Side-chain preferences of a nanobody against a cysteine-rich CPCC domain protein

The target was a cysteine-rich CPCC domain-containing protein from Bacillota, possibly a single domain of it, and the binder was a nanobody (VHH).

Target sequence: MKYTCPCCGYRTLGEEPPRTYDICEICFWEDDGIQFSDPDCIGGANIPSLRQAQKNFIVFGACEERCIEFVRKPNEKDEKDPNWKRIDFQVLK

Starting nanobody: QLQLVESGGGLVQAGGSMRLSCAASRNIIKYVVGWHRQAPGKQRELVAKIELTVTDYADSVKGRFTISRDNTKNTVYLQMNSLKVEDTAVYYCAAWKPYSRYDYWGQGTQVTVSS

The two are predicted to dock like this:
């Protein structure tokens, strides 16, 4: 069973967040417990905050620019969590 | 917790080569990983580091040492060529996150270069 990546919404994680240190293969977000709990925390396992990483994924397909060569695009076999929503989408930016 | 274990040290003649390994207890691809060394009576110094694909080296080892990683084995290597007596030291693997003040250290591995 795969669990939802908080950055991109795809079910790519092998263990349920938070604090798993698992890395999403689609966007390359690492599950950092502090950044999971505080979506504006910068400089954890991931340089950008979770909020910024979600925007980054939309723009260039990775949680952060330095990770672009490590990611893969989602395909038809990937399952996106229908209950996942981007943080800024929830706030109606 | 992250644990780091160095291996591959030993005795080698000047001009020789040696490869050190740093095995991590979990995935460290998003950590900055570095090799430090401490010679007798000297302070510990950073020798090489790798952050994702970006490498950096101390001037004293540039062109002779190469840091690399195998993410499938959670392992970082230091290939040391053209070794000199002054490279004799205990070599430590360390890992830290960008912008973090905390780092994780291995126990060290002795490298002795004889003339």
């Amino acid at each position: 069973m795969k669990y939802t990546c908080p950055c991109c919404g795809y079910r790519t994680l092998g263990e349920e967040p938070p604090r798993t240190y698992d890395i999403c293969e689609i966007c390359f977000w690492e599950d950092d417990g502090i950044q999971f709990s505080d979506p504006d925390c910068i400089g954890g396992a991931n340089i950008p905050s979770l909020r910024q990483a979600q925007k980054n994924f939309i723009v260039f397909g990775a949680c952060e620019e330095r990770c672009i060569e490590f990611v893969r695009k989602p395909n038809e076999k990937d399952e996106k969590d229908p209950n996942w929503k981007r943080i800024d989408f929830q706030v109606l930016k | 917790q992250l644990q780091l274990v160095e291996s591959g040290g030993g005795l080698v003649q000047a001009g020789g080569s040696m490869r050190l390994s740093c095995a991590a207890s979990r995935n460290i691809i998003k950590y900055v990983v570095g090799w430090h060394r401490q010679a007798p009576g000297k302070q510990r110094e950073l020798v090489a580091k790798i952050e994702l694909t970006v490498t950096d080296y101390a001037d004293s080892v540039k062109g002779r040492f190469t840091i690399s990683r195998d993410n499938t084995k959670n392992t970082v290597y230091l290939q040391m060529n053209s070794l000199k007596v002054e490279d004799t030291a205990v070599y430590y693997c360390a890992a830290w996150k960008p912008y973090s003040r905390y780092d994780y250290w291995g126990q060290g591995t002795q490298v002795t270069v004889s003339s």

Residues are numbered sequentially along each chain, not by an antibody scheme. The site on the target included strand residues Tyr21, Ile23, Phe28 and Glu30, loop residues Gly44 to Ile47 and Glu64, and helical residues Arg66, Glu69 and Phe70. The nanobody's CDR1 lay mainly against the strands, CDR2 against the helical part and CDR3 against the loop around Ala45.

All structures here were computed, and every effect on binding was judged from a predicted interface rather than measured. Each trial was built on, and compared with, the best design so far, called the incumbent.

1. Due to the Lys97 to Tyr mutation in CDR3, the predicted interaction was greatly reinforced. The lysine had formed a salt bridge with target Asp32 and rested against Ala45. The tyrosine gave up that bridge, but hydrogen-bonded to target Glu30 and lay against Glu30, Gly44 and Ala45. A flat ring can cover small loop residues while its hydroxyl reaches a polar partner, which probably suited this spot better than a flexible charged chain. This variant became the incumbent.

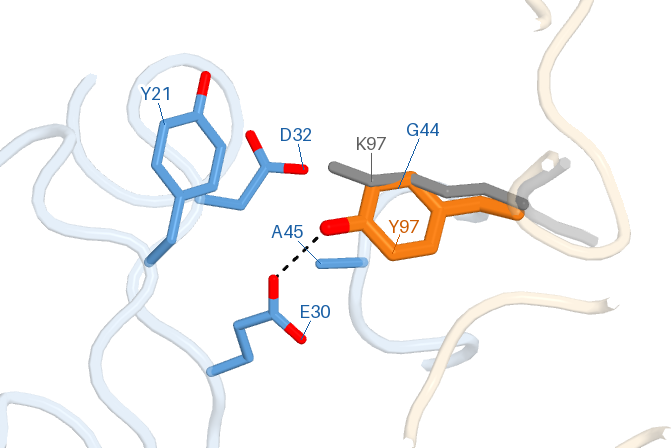
Lys97 to Tyr, with the old side chain in gray, the new one in orange, and target Tyr21, Glu30, Asp32, Gly44 and Ala45 in blue. Throughout, dashed lines are the polar contacts of just the one model drawn; a bond that most other predictions lack is treated as absent in the text.

2. The consequence of Tyr97 to Asn with Tyr99 to Trp, both in CDR3, was much weaker predicted binding. Asn97 hydrogen-bonded to the backbone of target Gly44 but lost the ring's packing and its bond to Glu30. Trp99 reached target Ile42 as well as Ile47, while binder Pro98 lost touch with Ile47. Removing the ring at 97 was a plausible cause, though the two mutations were not tested separately. Neither was kept.

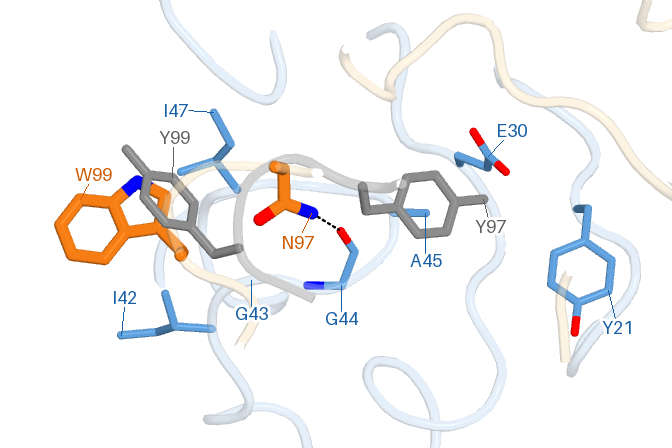
Tyr97 to Asn and Tyr99 to Trp, with target residues including Glu30, Ile42, Gly44 and Ile47.

3. In the Arg26 to Phe variant, the binder's modelled hold on the target was far weaker. This CDR1 arginine had leaned against target Tyr21, a sensible pairing because arginine's flat, positive end associates well with aromatic rings. With phenylalanine, the complex could not be modelled reliably, so there were no new contacts to interpret. Arg26 stayed.

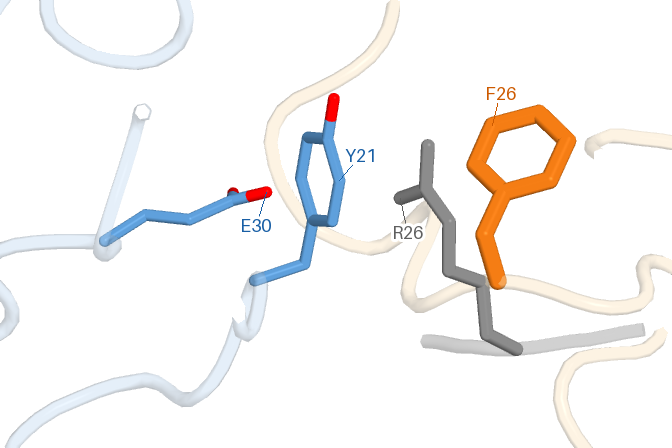
Arg26 to Phe, shown with target Tyr21 and Glu30.

4. In the Tyr97 to Ile variant, predicted recognition of the target was poorer than in the incumbent. Isoleucine still touched target Ala45, but no longer Glu30 or Gly44. Elsewhere, binder Tyr99 came away from target Ile47, and binder Lys30 gained a backbone hydrogen bond to target Arg66. Hydrophobic bulk alone apparently could not replace the reach and hydroxyl of tyrosine, which was retained.

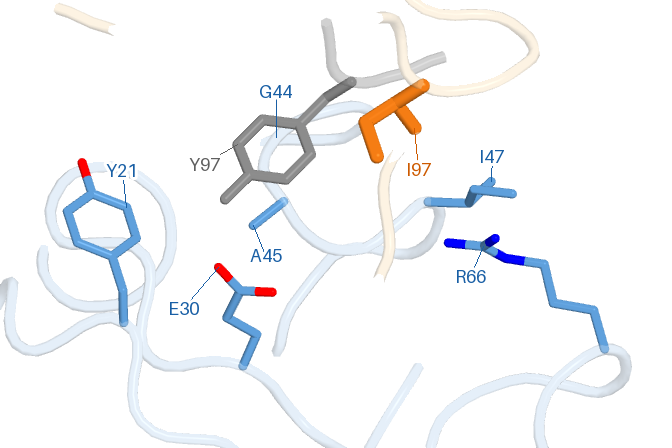
Tyr97 to Ile, with target residues including Glu30, Gly44, Ala45 and Ile47.

5. Once Arg26 to Gly and Ile29 to Phe were introduced into CDR1, the nanobody became a far weaker binder in the prediction. In the incumbent, Arg26 met target Tyr21 and Ile29 met target Phe28. The variant had no trustworthy placement on the target. Glycine removes a side chain and loosens a loop, while phenylalanine needs more room than isoleucine, so either could have contributed. Both were dropped.

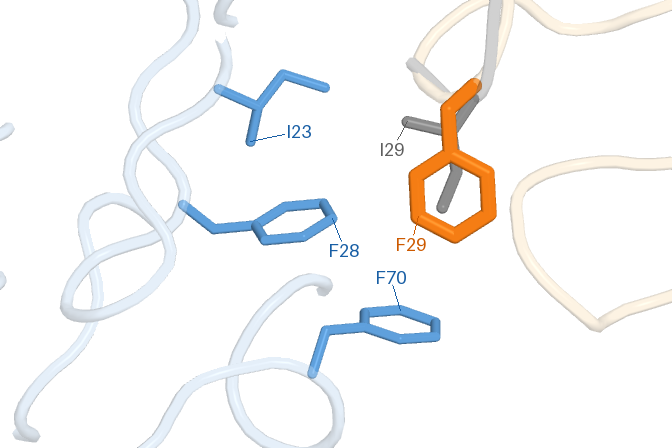
Ile29 to Phe, shown with target Ile23, Phe28 and Phe70.

6. Due to Arg26 to Glu in CDR1 and Pro98 to Ala in CDR3, the computed interaction was severely undermined. The original residues had touched target Tyr21 and Ile47, respectively, and no dependable arrangement emerged for the variant. A negative charge may have been unwelcome in the neighbourhood of target Glu30, and losing proline may have made CDR3 more flexible, but no contacts confirmed either idea. The incumbent stood.

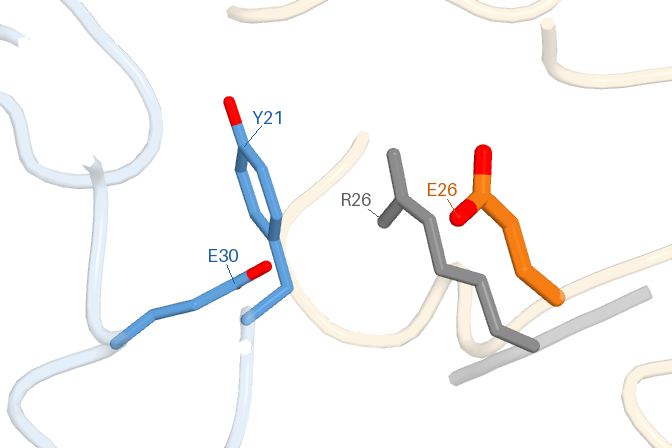
Arg26 to Glu, shown with target Tyr21 and Glu30.

7. The consequence of Asp103 to His in CDR3 was strengthened predicted binding. Neither residue made a persistent contact with the target, so the contacts did not explain the gain. Removing a negative charge might have helped against a site with several acidic residues, or the loop's shape might have shifted. His103 joined Tyr97 in the new incumbent.

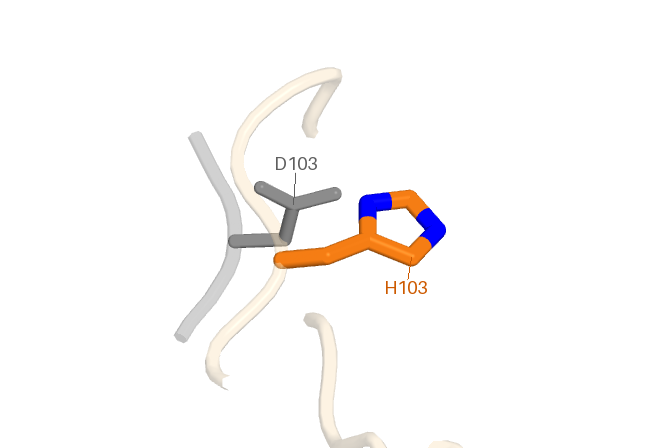
Asp103 to His, with no target residue near enough to be drawn.

8. In the Tyr97 to Gly variant, the binder's predicted hold was far weaker. Glycine only grazed target Gly44, with nothing to offer Glu30 or Ala45. Other contacts rearranged: binder Arg26 formed a salt bridge with target Glu30, binder Lys30 and Arg101 gained hydrogen bonds to target Arg66 and Gly43, respectively, and binder Thr53 lost one to target Glu69. The added polar links apparently did not make up for the missing ring, and Tyr97 stayed.

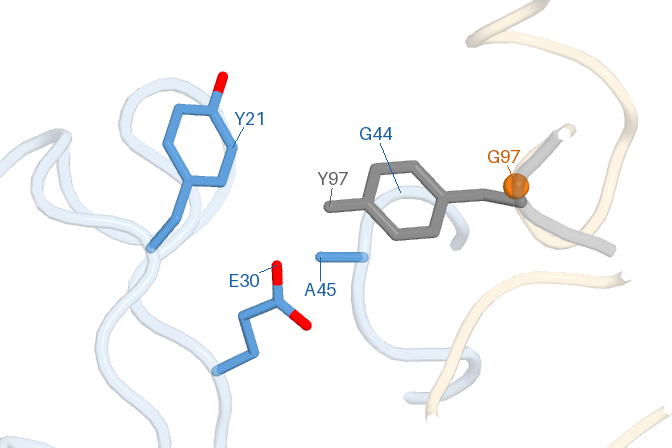
Tyr97 to Gly, shown with target Tyr21, Glu30, Gly44 and Ala45.

9. In the Arg26 to Phe variant, now made with His103 present, computed recognition was far poorer than in the incumbent. Where arginine had rested on target Tyr21, phenylalanine found no lasting partner. This agreed with trial 3 and suggested that putting one aromatic ring near another was not enough to make them stack. The mutation was discarded.

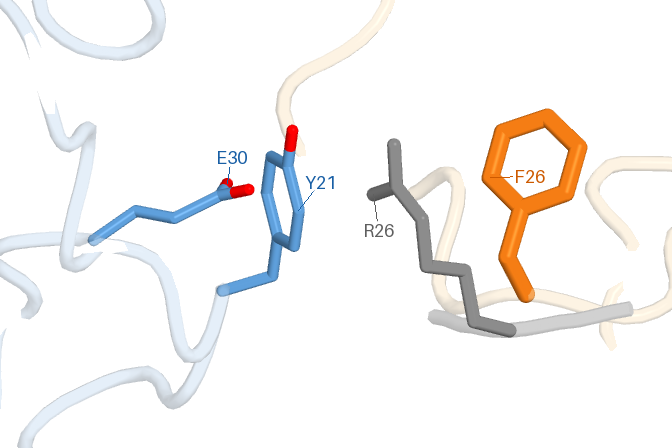
Arg26 to Phe, with target Tyr21 and Glu30 alongside.

10. Once Arg26 to Tyr was introduced, the nanobody was predicted to be a weaker binder. Tyrosine did maintain the contact with target Tyr21, although the hydrogen bond from binder Thr53 to target Glu69 disappeared. The penalty was smaller than with phenylalanine, but touching Tyr21 was evidently not the whole story, and arginine's charge or flexibility may also have mattered. The incumbent was unchanged.

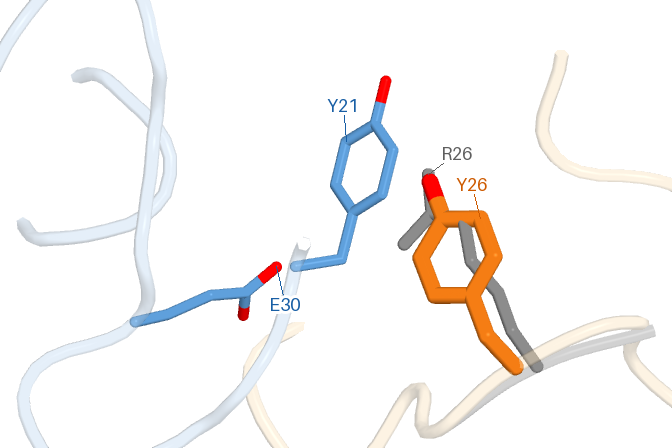
Arg26 to Tyr, shown with target Tyr21 and Glu30.

11. Due to Lys30 to Glu in CDR1 and Tyr99 to Phe in CDR3, the modelled interaction was badly undermined. Lys30 had lain along target Ile23 and Phe28, hydrogen-bonded to Asn46 and the Phe28 backbone, and formed a salt bridge with Glu64. Binder Tyr99 had contacted target Ile47. The variant could not be positioned with confidence. Reversing the charge opposite target Glu64 seemed a likelier cause than removing a hydroxyl at 99, but the pair could not settle that. Neither mutation was carried forward.

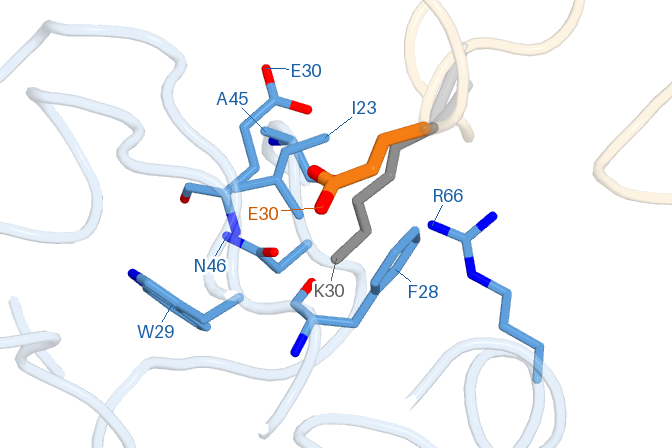
Lys30 to Glu, with the variant laid onto the earlier design's pose, among target residues including Ile23, Phe28, Asn46 and Arg66.

12. The consequence of Tyr31 to Met in CDR1 with Thr53 to Asn in CDR2 was stronger predicted binding. Position 31 had no stable target contact before or after. Asn53 remained against target Phe70 but lacked threonine's hydrogen bond to Glu69. Meanwhile, binder Asn27 gained a hydrogen bond to the backbone of target Tyr21, and binder Ile29 gained contact with target Ile23. CDR1 seemed to have settled more closely onto the strands, though neither mutation could be credited alone. Both entered the incumbent.

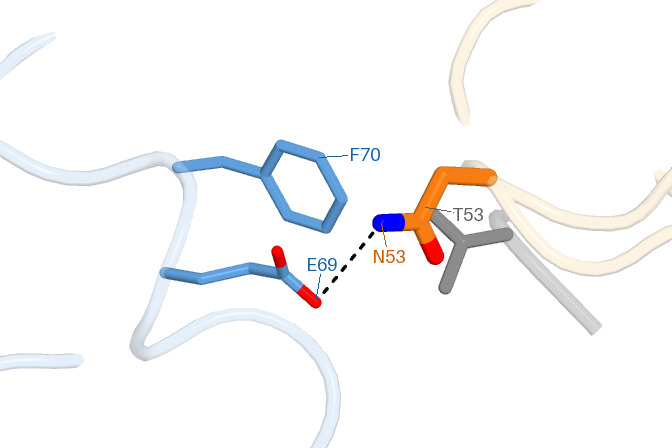
Thr53 to Asn, shown with target Glu69 and Phe70.

13. In the Lys30 to Met variant, the binder's computed hold was far weaker. Methionine touched target Phe28 and Glu30, but lost the Ile23 contact, the hydrogen bonds to Asn46 and the Phe28 backbone, and the salt bridge to Glu64. Since methionine roughly resembles lysine without its charged tip, this pointed to the amino group as important. Its interactions apparently outweighed any repulsion from nearby target Arg66, and Lys30 was kept.

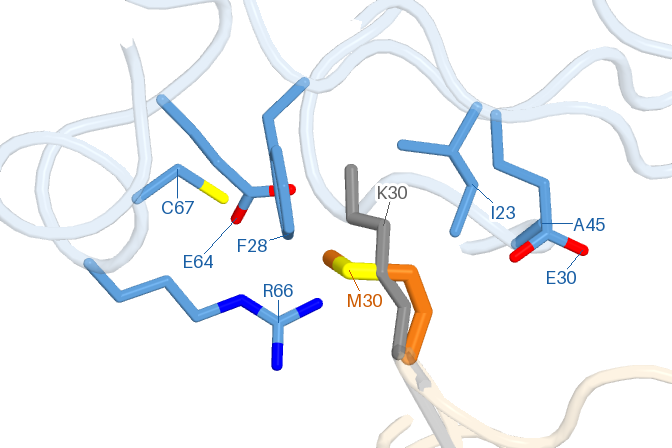
Lys30 to Met, with target residues including Ile23, Phe28, Glu30, Glu64 and Arg66.

14. In the variant combining Ile29 to Tyr in CDR1 with Leu52 to Ile in CDR2, predicted recognition was far poorer than in the incumbent. Tyr29 stayed on target Phe28 but exchanged Ile23 for Phe70, while binder Asn27 picked up contact with target Ile23. Ile52 met target Arg66 and Phe70, just as leucine had. These contacts did not readily explain so large a drop, although a bulkier ring or altered branching might have fitted less well. Both mutations were left behind.

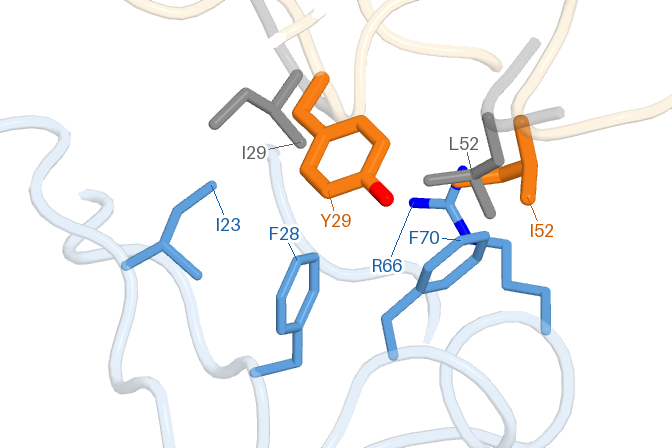
Ile29 to Tyr and Leu52 to Ile, shown with target Ile23, Phe28, Arg66 and Phe70.

15. Once Arg26 to Val was introduced, the nanobody became a weaker binder in the model. The short, branched valine did not stay in touch with target Tyr21. Binder Asn27 also lost its bond to the backbone of that tyrosine, and binder Ile29 lost target Ile23, suggesting that the disturbance spread along CDR1. The contacts did not show why valine cost less than phenylalanine had. Arg26 remained.

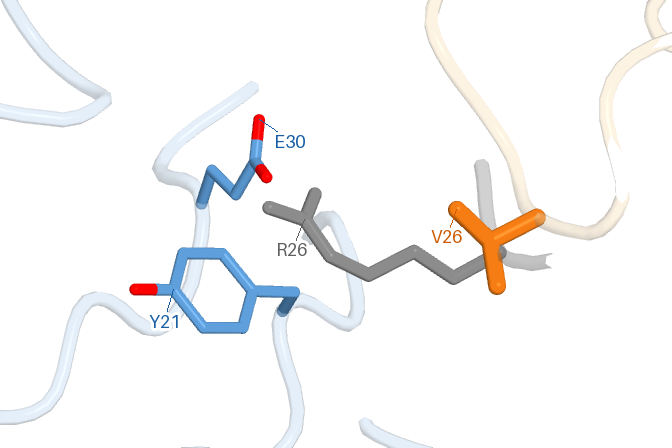
Arg26 to Val, shown with target Tyr21 and Glu30.

16. With Glu51 to Asp in CDR2, the predicted interaction was essentially undisturbed. The shorter acid preserved the salt bridge to target Arg66, so either length seemed able to serve. Binder Lys30 was no longer close to the like charge of that arginine, but this brought no clear benefit. The incumbent kept Glu51.

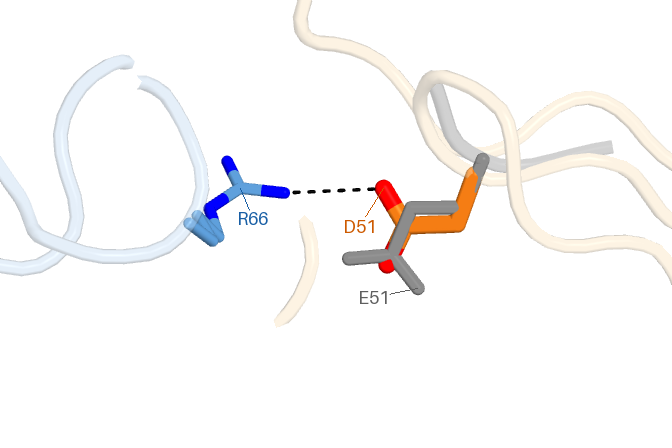
Glu51 to Asp, shown with target Arg66.

The best design overall came from trial 12 and carried Tyr31 to Met, Thr53 to Asn, Lys97 to Tyr and Asp103 to His. Its predicted binding was far better than that of the starting nanobody, and its interface was modelled with confidence.

Final nanobody: QLQLVESGGGLVQAGGSMRLSCAASRNIIKMVVGWHRQAPGKQRELVAKIELNVTDYADSVKGRFTISRDNTKNTVYLQMNSLKVEDTAVYYCAAWYPYSRYHYWGQGTQVTVSS

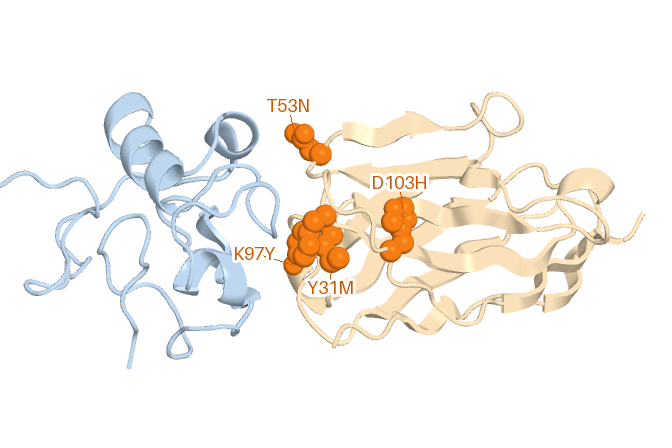
The whole final complex, with the target in pale blue, the binder in pale orange and the side chains that differ from the start as orange spheres.

Against this target, the predictions favored an interface carried by binder positions 97, 30 and 26. Position 97 did best with tyrosine, which covered target Gly44 and Ala45 and hydrogen-bonded to Glu30. Position 30 favored lysine, with its chain along target Ile23 and Phe28 and its polar links to Asn46, Glu64 and the Phe28 backbone. At position 26, arginine against target Tyr21 outperformed every replacement tried.

Around these, the favored design placed Ile29 on target Ile23 and Phe28, Leu52 on target Arg66 and Phe70, and Pro98 and Tyr99 on target Ile47. Those binder positions were changed only in pairs, so their individual needs remained uncertain. Either acid at 51 could pair with target Arg66. His103 and the Met31 and Asn53 combination were also favored, possibly for indirect reasons.

The predictions argued against small or aliphatic residues at 97, removing the positive charge at 30, and aromatic or short hydrophobic substitutes at 26. More tentatively, they also disfavored aromatic residues at 29, which appeared only in double mutants that fared poorly.